# Fitting a minibinder to an ERAP1-like domain

A protein surface that mixes oily and charged side chains poses a chemical problem. A partner gains by covering the oily groups, but it pays for any charge that it strips of water and leaves unpaired. That was the problem at this largely helical site on an ERAP1-like C-terminal domain-containing protein from Strongyloidea.

The target sequence, possibly a single domain of that protein, was: MPYRYYSFERSFFRLMLLALNRNSSFVRLQDVNDIFSSVSQNPVGQEIIFNFLLERWDEIYEGLMPEHRAVGKTILAASVGIRSQHQIEQVKLLKKNGNHANEFGDFDEVIEESEHKIEWIKKHFRRLSEFFKKSLEN

The starting design was a minibinder of 90 residues: SNDTDEDVPEIKAVALKLTYHELKGYVAEQLAKGYAKGAVRGAENRIEKSTDKRDNHVVMGALAQAIAAGRDDPKLMAEGTAFLDRAIDS

Here is the predicted structure of the unmutated complex.
């Protein structure tokens, strides 16, 4: 992330951590995913919430359990902006190494969907490249 | 974004009258139209002037969304971030 966004990212992390704090009356547990969903609506927010997933997995787990579906929804929301194999590898490492992370099949879903998206982009790019080559030959 | 200073007062006035759920949709609508400055200022104004703190998290989420959408306006991003920090601290 370019350094000009670090202040905003820090503030976003503070907001998300406040939402996960069960000692706070800021938000009901059932509504935490609204904040994550709002943040995931654009590329800057998508990148920030993905970083939050990677860096603050313990806070996500502890703040939302025992609501397994809420944890799963957060994994999915934080992963909508994955666009590189490097990011997929980061998720694989989180699933492998994160405390209780292997209990959530949502990581498998994210990995599979993201790999499919990357393969689709590669095929689409190849088709466009072949189309332009044929157009130039005529 | 395409918003002007003239658009901001109207958006702020509308934002004050909405329910929490309507505000989230309204902010998204303004951003789709390119009114990022108005969306940020509307959410800020709602946080500052609202007497009902229920679902304040929705308004703060909408503010964060609008700040992120205004990423090509560094002044707007800096001002919105400073406001968000103060709102979190309160």
């Amino acid at each position: 992330m370019p350094y000009r966004y670090y202040s905003f990212e820090r503030s976003f992390f503070r907001l998300m951590l406040l939402a996960l704090n069960r000692n706070s009356s800021f938000v009901r547990l059932q509504d935490v995913n609204d904040i994550f969903s709002s943040v995931s609506q654009n590329p800057v927010g998508q990148e920030i919430i993905f970083n939050f997933l990677l860096e603050r997995w313990d806070e996500i787990y502890e703040g939302l359990m025992p609501e397994h579906r809420a944890v799963g929804k957060t994994i999915l929301a934080a992963s909508v902006g994955i666009r590189s194999q490097h990011q997929i590898e980061q998720v694989k490492l989180l699933k492998k190494n994160g405390n209780h992370a292997n209990e959530f099949g949502d990581f498998d879903e994210v990995i599979e969907e993201s790999e499919h998206k990357i393969e689709w982009i590669k095929k689409h790019f190849r088709r466009l490249s072949e189309f332009f080559k044929k157009s130039l030959e005529n | 974004s395409n918003d002007t200073d003239e658009d901001v007062p109207e958006i702020k006035a509308v934002a004050l009258k909405l329910t929490y759920h309507e505000l989230k949709g309204y902010v998204a609508e303004q951003l789709a139209k390119g009114y990022a400055k108005g969306a940020v200022r509307g959410a800020e104004n709602r946080i500052e002037k609202s007497t009902d703190k229920r679902d304040n998290h929705v308004v703060m989420g909408a503010l964060a969304q609008a700040i992120a959408a205004g990423r090509d306006d560094p002044k707007l991003m800096a001002e919105g971030t400073a406001f968000l920090d103060r709102a979190i601290d309160s």

Each trial made one change to the best design so far and was ranked against it. All structures and binding outcomes here were predicted by computer, and none was measured.

## Helices 4 and 5 and the loop between them

Trial 1 made the change D89L in binder helix 5. The starting design had no reliable placement on the target, so we could not say what D89 touched. With D89L, the modelled complex seemed more loosely bound. The variant had no reliable placement either, leaving the cost of trading a charge for a hydrocarbon unexplained.

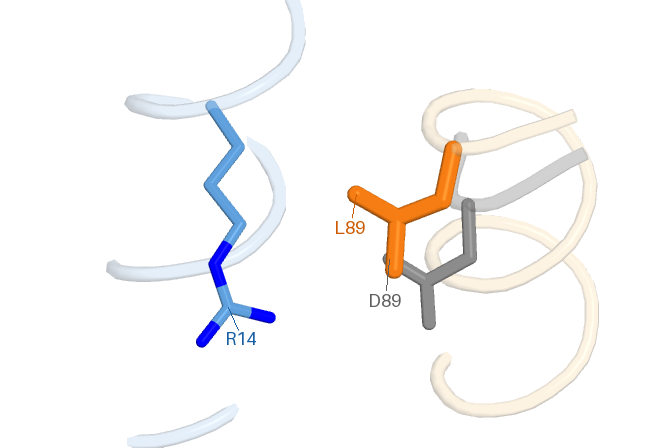
D89L near target R14, with the old side chain in gray, the new one in orange and the target residue in blue. Throughout, dashed lines are the polar contacts of just the one model drawn; a bond that most other predictions lack is treated as absent in the text.

Trial 2, R71N, put a short, neutral amide in the binder's loop, replacing an arginine whose partners were also unknown. Relative to the starting design, it was predicted to make a poorer binder. The placement remained uncertain and offered no reason.

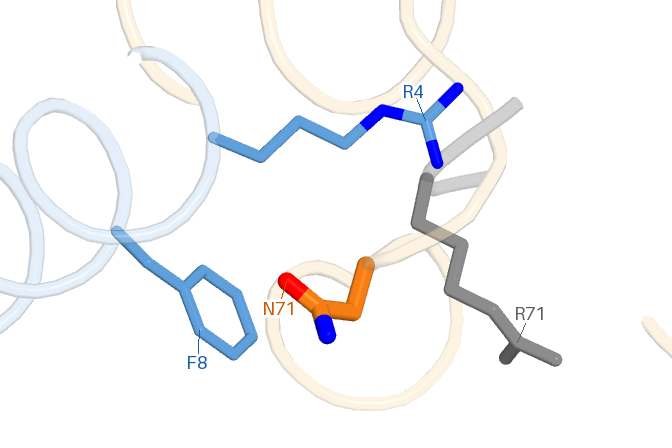
R71N with target R4 and F8, the old binder superimposed on the new pose.

Trial 3 brought a large aromatic ring into binder helix 4 with I67W, again with no trustworthy contacts for the old residue. The change likely made for a looser binder in the prediction. Tryptophan may have been too bulky, but no dependable structure supported that guess, and the starting design stayed in place.

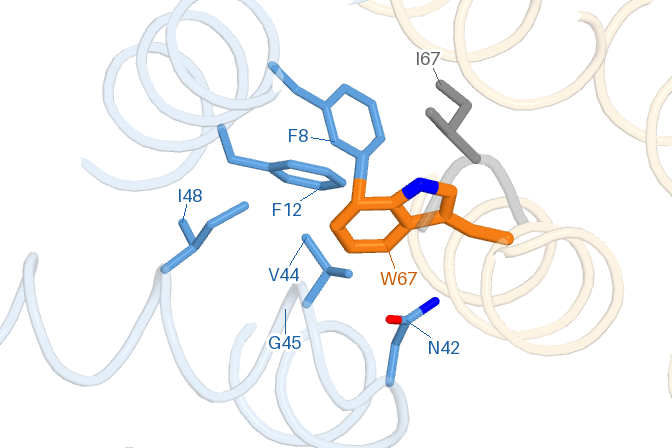
I67W among target residues including F8, F12, N42 and V44.

## Helix 2

Trial 4, H21E, replaced a binder histidine of unknown contacts with a negatively charged glutamate. With H21E, the modelled complex seemed more tightly bound, and the change was carried forward. The binder now had a credible position on the target, yet its E21 made no consistent contact there. The benefit may have been indirect, perhaps through the binder's own fold, since glutamate generally suits a helix.

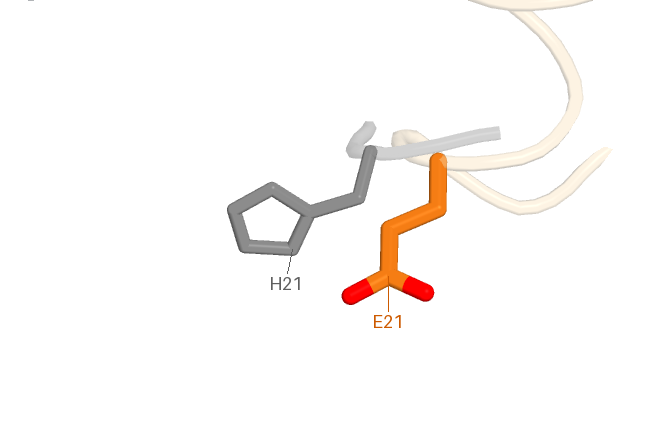
H21E, with no target residue near enough to be drawn.

## Along helix 5

Trial 5 was D85P. Binder D85 had formed a hydrogen bond with target S11 and a salt bridge with target R14. Relative to the best design so far, D85P was predicted to make a far poorer binder, which could no longer be placed reliably. Proline could replace neither interaction and, lacking a backbone amide hydrogen, probably disturbed the helix too.

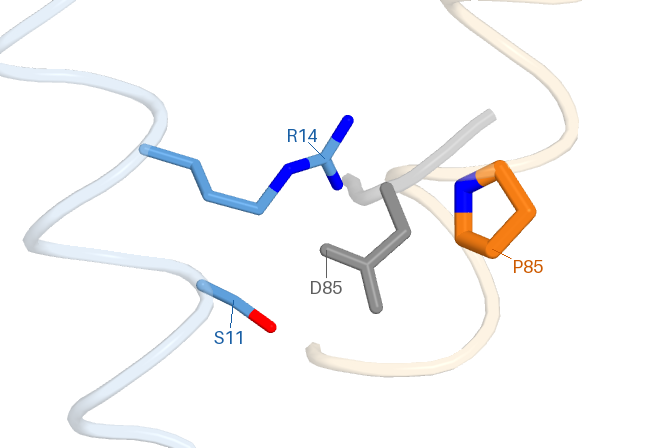
D85P with target S11 and R14, the variant superimposed on the earlier design's pose.

Trial 6, I88K, changed a binder isoleucine that rested against target R14 and L15. The computed result was a much looser binder, with no settled position. A plausible reason was that lysine brought a positive charge to an oily leucine and an already positive arginine.

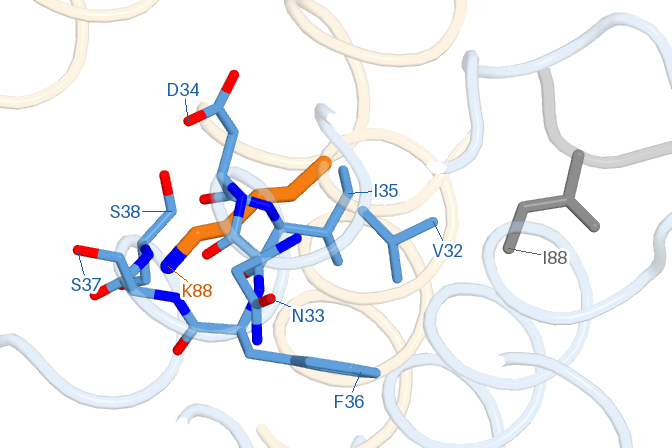
I88K with target residues V32 through S38, the variant superimposed on the earlier design's pose.

Trial 7, I88W, put a large, uncharged ring at that same contact with target R14 and L15. With I88W, the modelled complex seemed far more loosely bound, and its arrangement became uncertain. Charge alone could not explain both results, so the position probably required a particular size and shape as well. The binder kept I88.

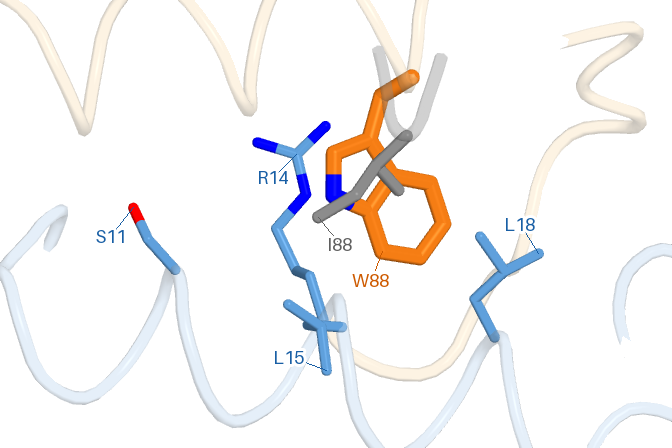
I88W with target S11, R14, L15 and L18.

Trial 8 was T81L, at a binder threonine that lay against target F8. It was predicted to make a far better binder than the best design so far, and it was carried forward. L81 touched target S7 as well as F8. Elsewhere, binder H57 gained a hydrogen bond to target D34, while binder A68 lost contact with target V44. Leucine probably gave the aromatic ring a better nonpolar partner, and it also favors helices more than threonine does.

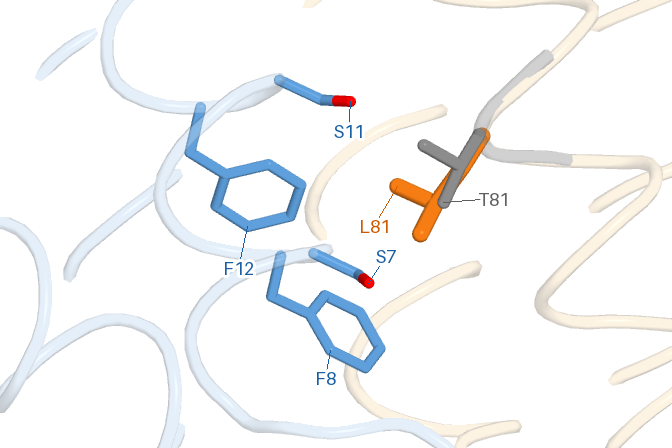
T81L with target S7, F8, S11 and F12.

## Across the paired helices and their loop

Trial 9, V58L, lengthened a side chain in binder helix 4 that had no consistent target contact. In the prediction, this likely made the binder much looser. The variant had no dependable placement, and the contacts did not explain why one extra carbon cost so much.

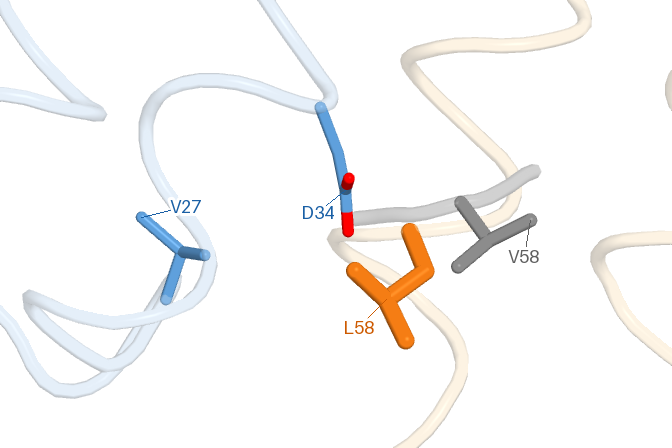
V58L with target V27 and D34, the variant superimposed on the earlier design's pose.

Trial 10, L84A, trimmed a leucine in binder helix 5 that sat against target F12. With L84A, the modelled complex seemed far more loosely bound. No clear binding arrangement survived, presumably because alanine's methyl group was too short to cover the ring.

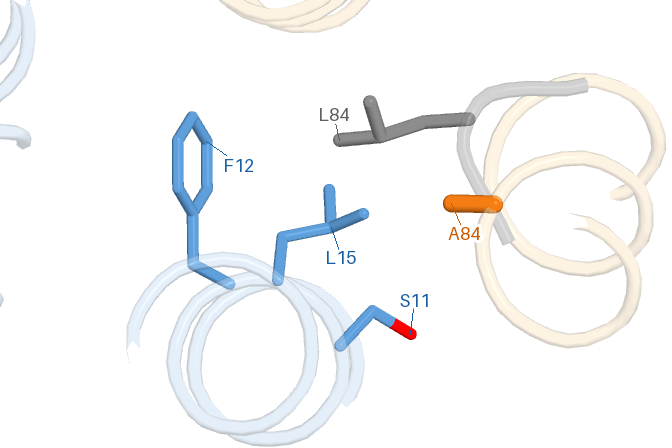
L84A with target S11, F12 and L15.

Trial 11 took us back to the binder's loop with R71A, where arginine touched target F8 and V44. Relative to the best design so far, R71A was predicted to make a poorer binder. Alanine retained only the F8 contact, although binder A68 regained target V44. Together with R71N, this suggested that arginine's long reach mattered here.

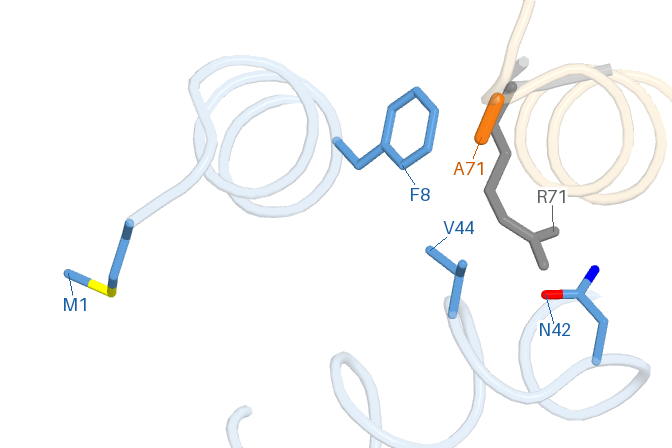
R71A with target M1, F8, N42 and V44.

Trial 12, A62L, enlarged an alanine in binder helix 4 that only grazed target S38. The change was expected to make the binder much tighter, and it was carried forward. Leucine still only brushed S38, so its own contact explained little. Elsewhere, binder H57 traded its contacts with target D31 and D34 for one with target L18, and binder V58 met target D31. Binder M60 left target F26, and binder E21 came near the like charge of target D34. A small resettling of the helix may have been responsible for the gain.

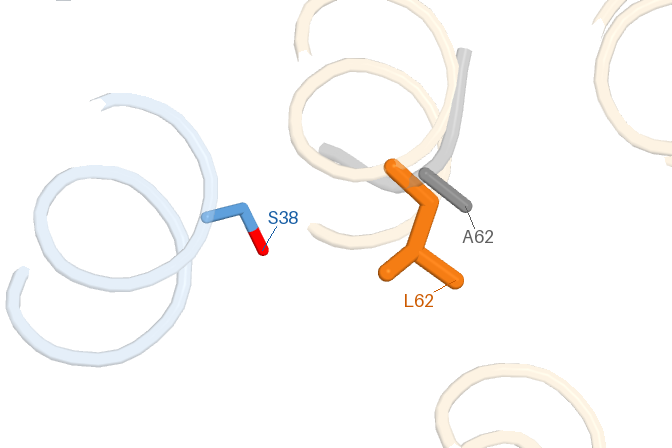
A62L beside target S38.

Trial 13 was I88A, with the binder's isoleucine now touching target R14, L15 and L18. With I88A, the modelled complex seemed far more loosely bound and lost its defined arrangement. A charged, a larger and a smaller replacement had all fared badly, which pointed to a close nonpolar fit for isoleucine.

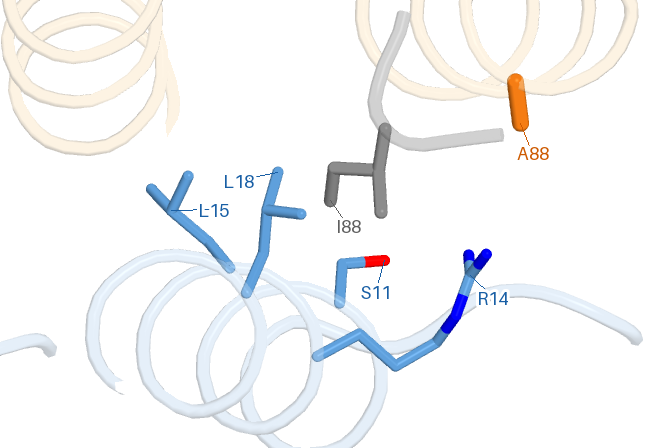
I88A with target S11, R14, L15 and L18, the variant superimposed on the earlier design's pose.

## The face of helix 4

Trial 14, H57V, replaced a binder histidine lying against target L18 and V27. It was predicted to make a roughly equivalent binder, and the best design so far kept histidine. Valine held both contacts and added target S25. Binder K24 gained a salt bridge to target D34, and binder K53 and R54 reached target F26, but binder D85 lost a salt bridge to target R10. The gains and the loss may have cancelled.

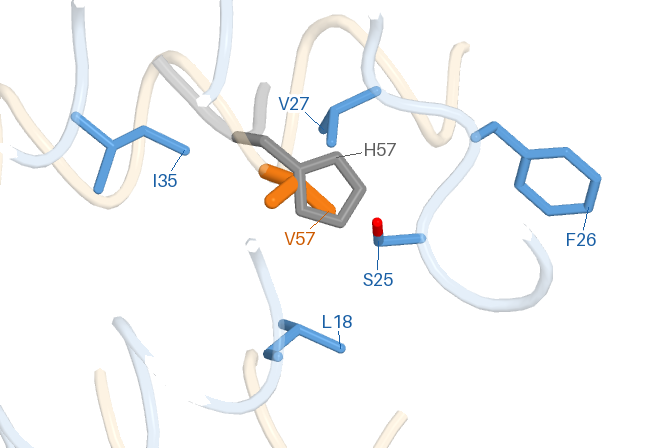
H57V among target residues including L18, S25, F26 and V27.

Trial 15 was A64W, at a binder alanine that sat against target F12. By the computed ranking, A64W likely made the binder far looser. The variant could not be positioned with confidence. Where a methyl group already reached the target, there was probably no room for a double ring.

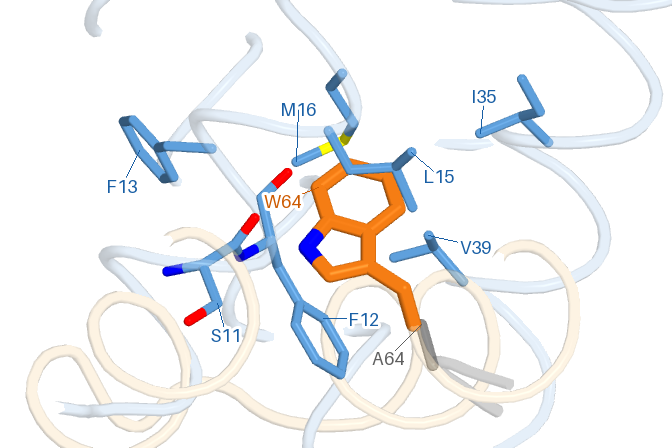
A64W among target residues including F12, L15 and I35, the variant superimposed on the earlier design's pose.

Trial 16 was Q65Y. Binder Q65 had lain against target S38 and Q41 and made a backbone hydrogen bond with target N42. With Q65Y, the modelled complex seemed far more loosely bound. Tyrosine kept only the Q41 contact. Binder K53 and R54 reached target F26, with R54 also nearing the like charge of target R28, while binder E21 moved away from target D34. The rigid ring probably fitted this polar patch poorly and shifted the binder.

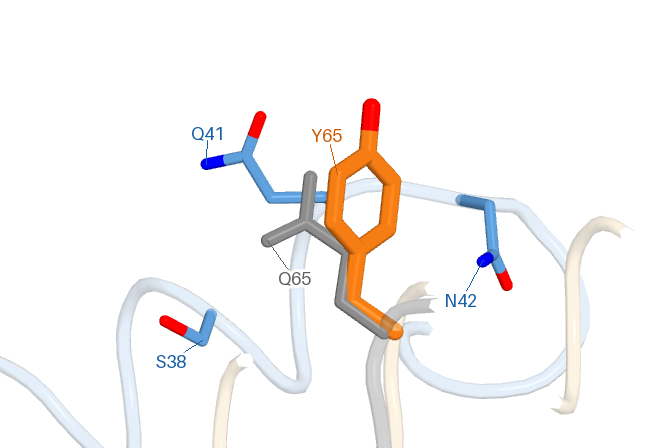
Q65Y with target S38, Q41 and N42.

## The whole interface

The best design overall carried H21E, A62L and T81L, and its predicted binding was far better than that of the start.

Its sequence was: SNDTDEDVPEIKAVALKLTYEELKGYVAEQLAKGYAKGAVRGAENRIEKSTDKRDNHVVMGLLAQAIAAGRDDPKLMAEGLAFLDRAIDS

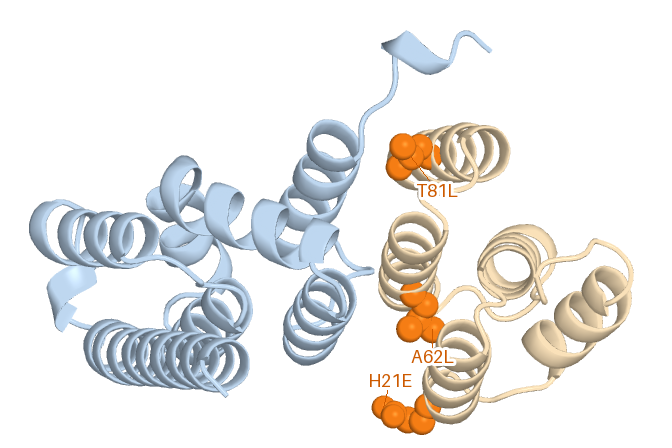
The final complex, with the target in pale blue, the binder in pale orange and the side chains that differ from the start as orange spheres.

So what did this target want? The predictions favored closely fitted nonpolar contacts from binder helices 4 and 5. Target F8 was covered by binder I67, M77 and L81, helped by the long R71 of the loop. Target F12 met binder A64, A68 and L84, and target L15 met binder M60 and I88. Size appeared to matter in both directions: the favored binder residues were leucine at 81 and 84, isoleucine at 88 and a small alanine at 64.

Around that core, the predictions favored polar partners. Binder D85 paired with target R10, R14 and S11, binder D89 with target R14, and binder Q65 with target S38, Q41 and N42. Binder position 57 accepted histidine or valine, while glutamate at 21, valine at 58 and leucine at 62 were preferred for reasons the contacts left unclear.

The predictions argued against shortening binder residues 71, 84 or 88, adding large rings at 64, 65, 67 or 88, placing a positive charge at 88, or trading the aspartates at 85 and 89 for proline and leucine, respectively.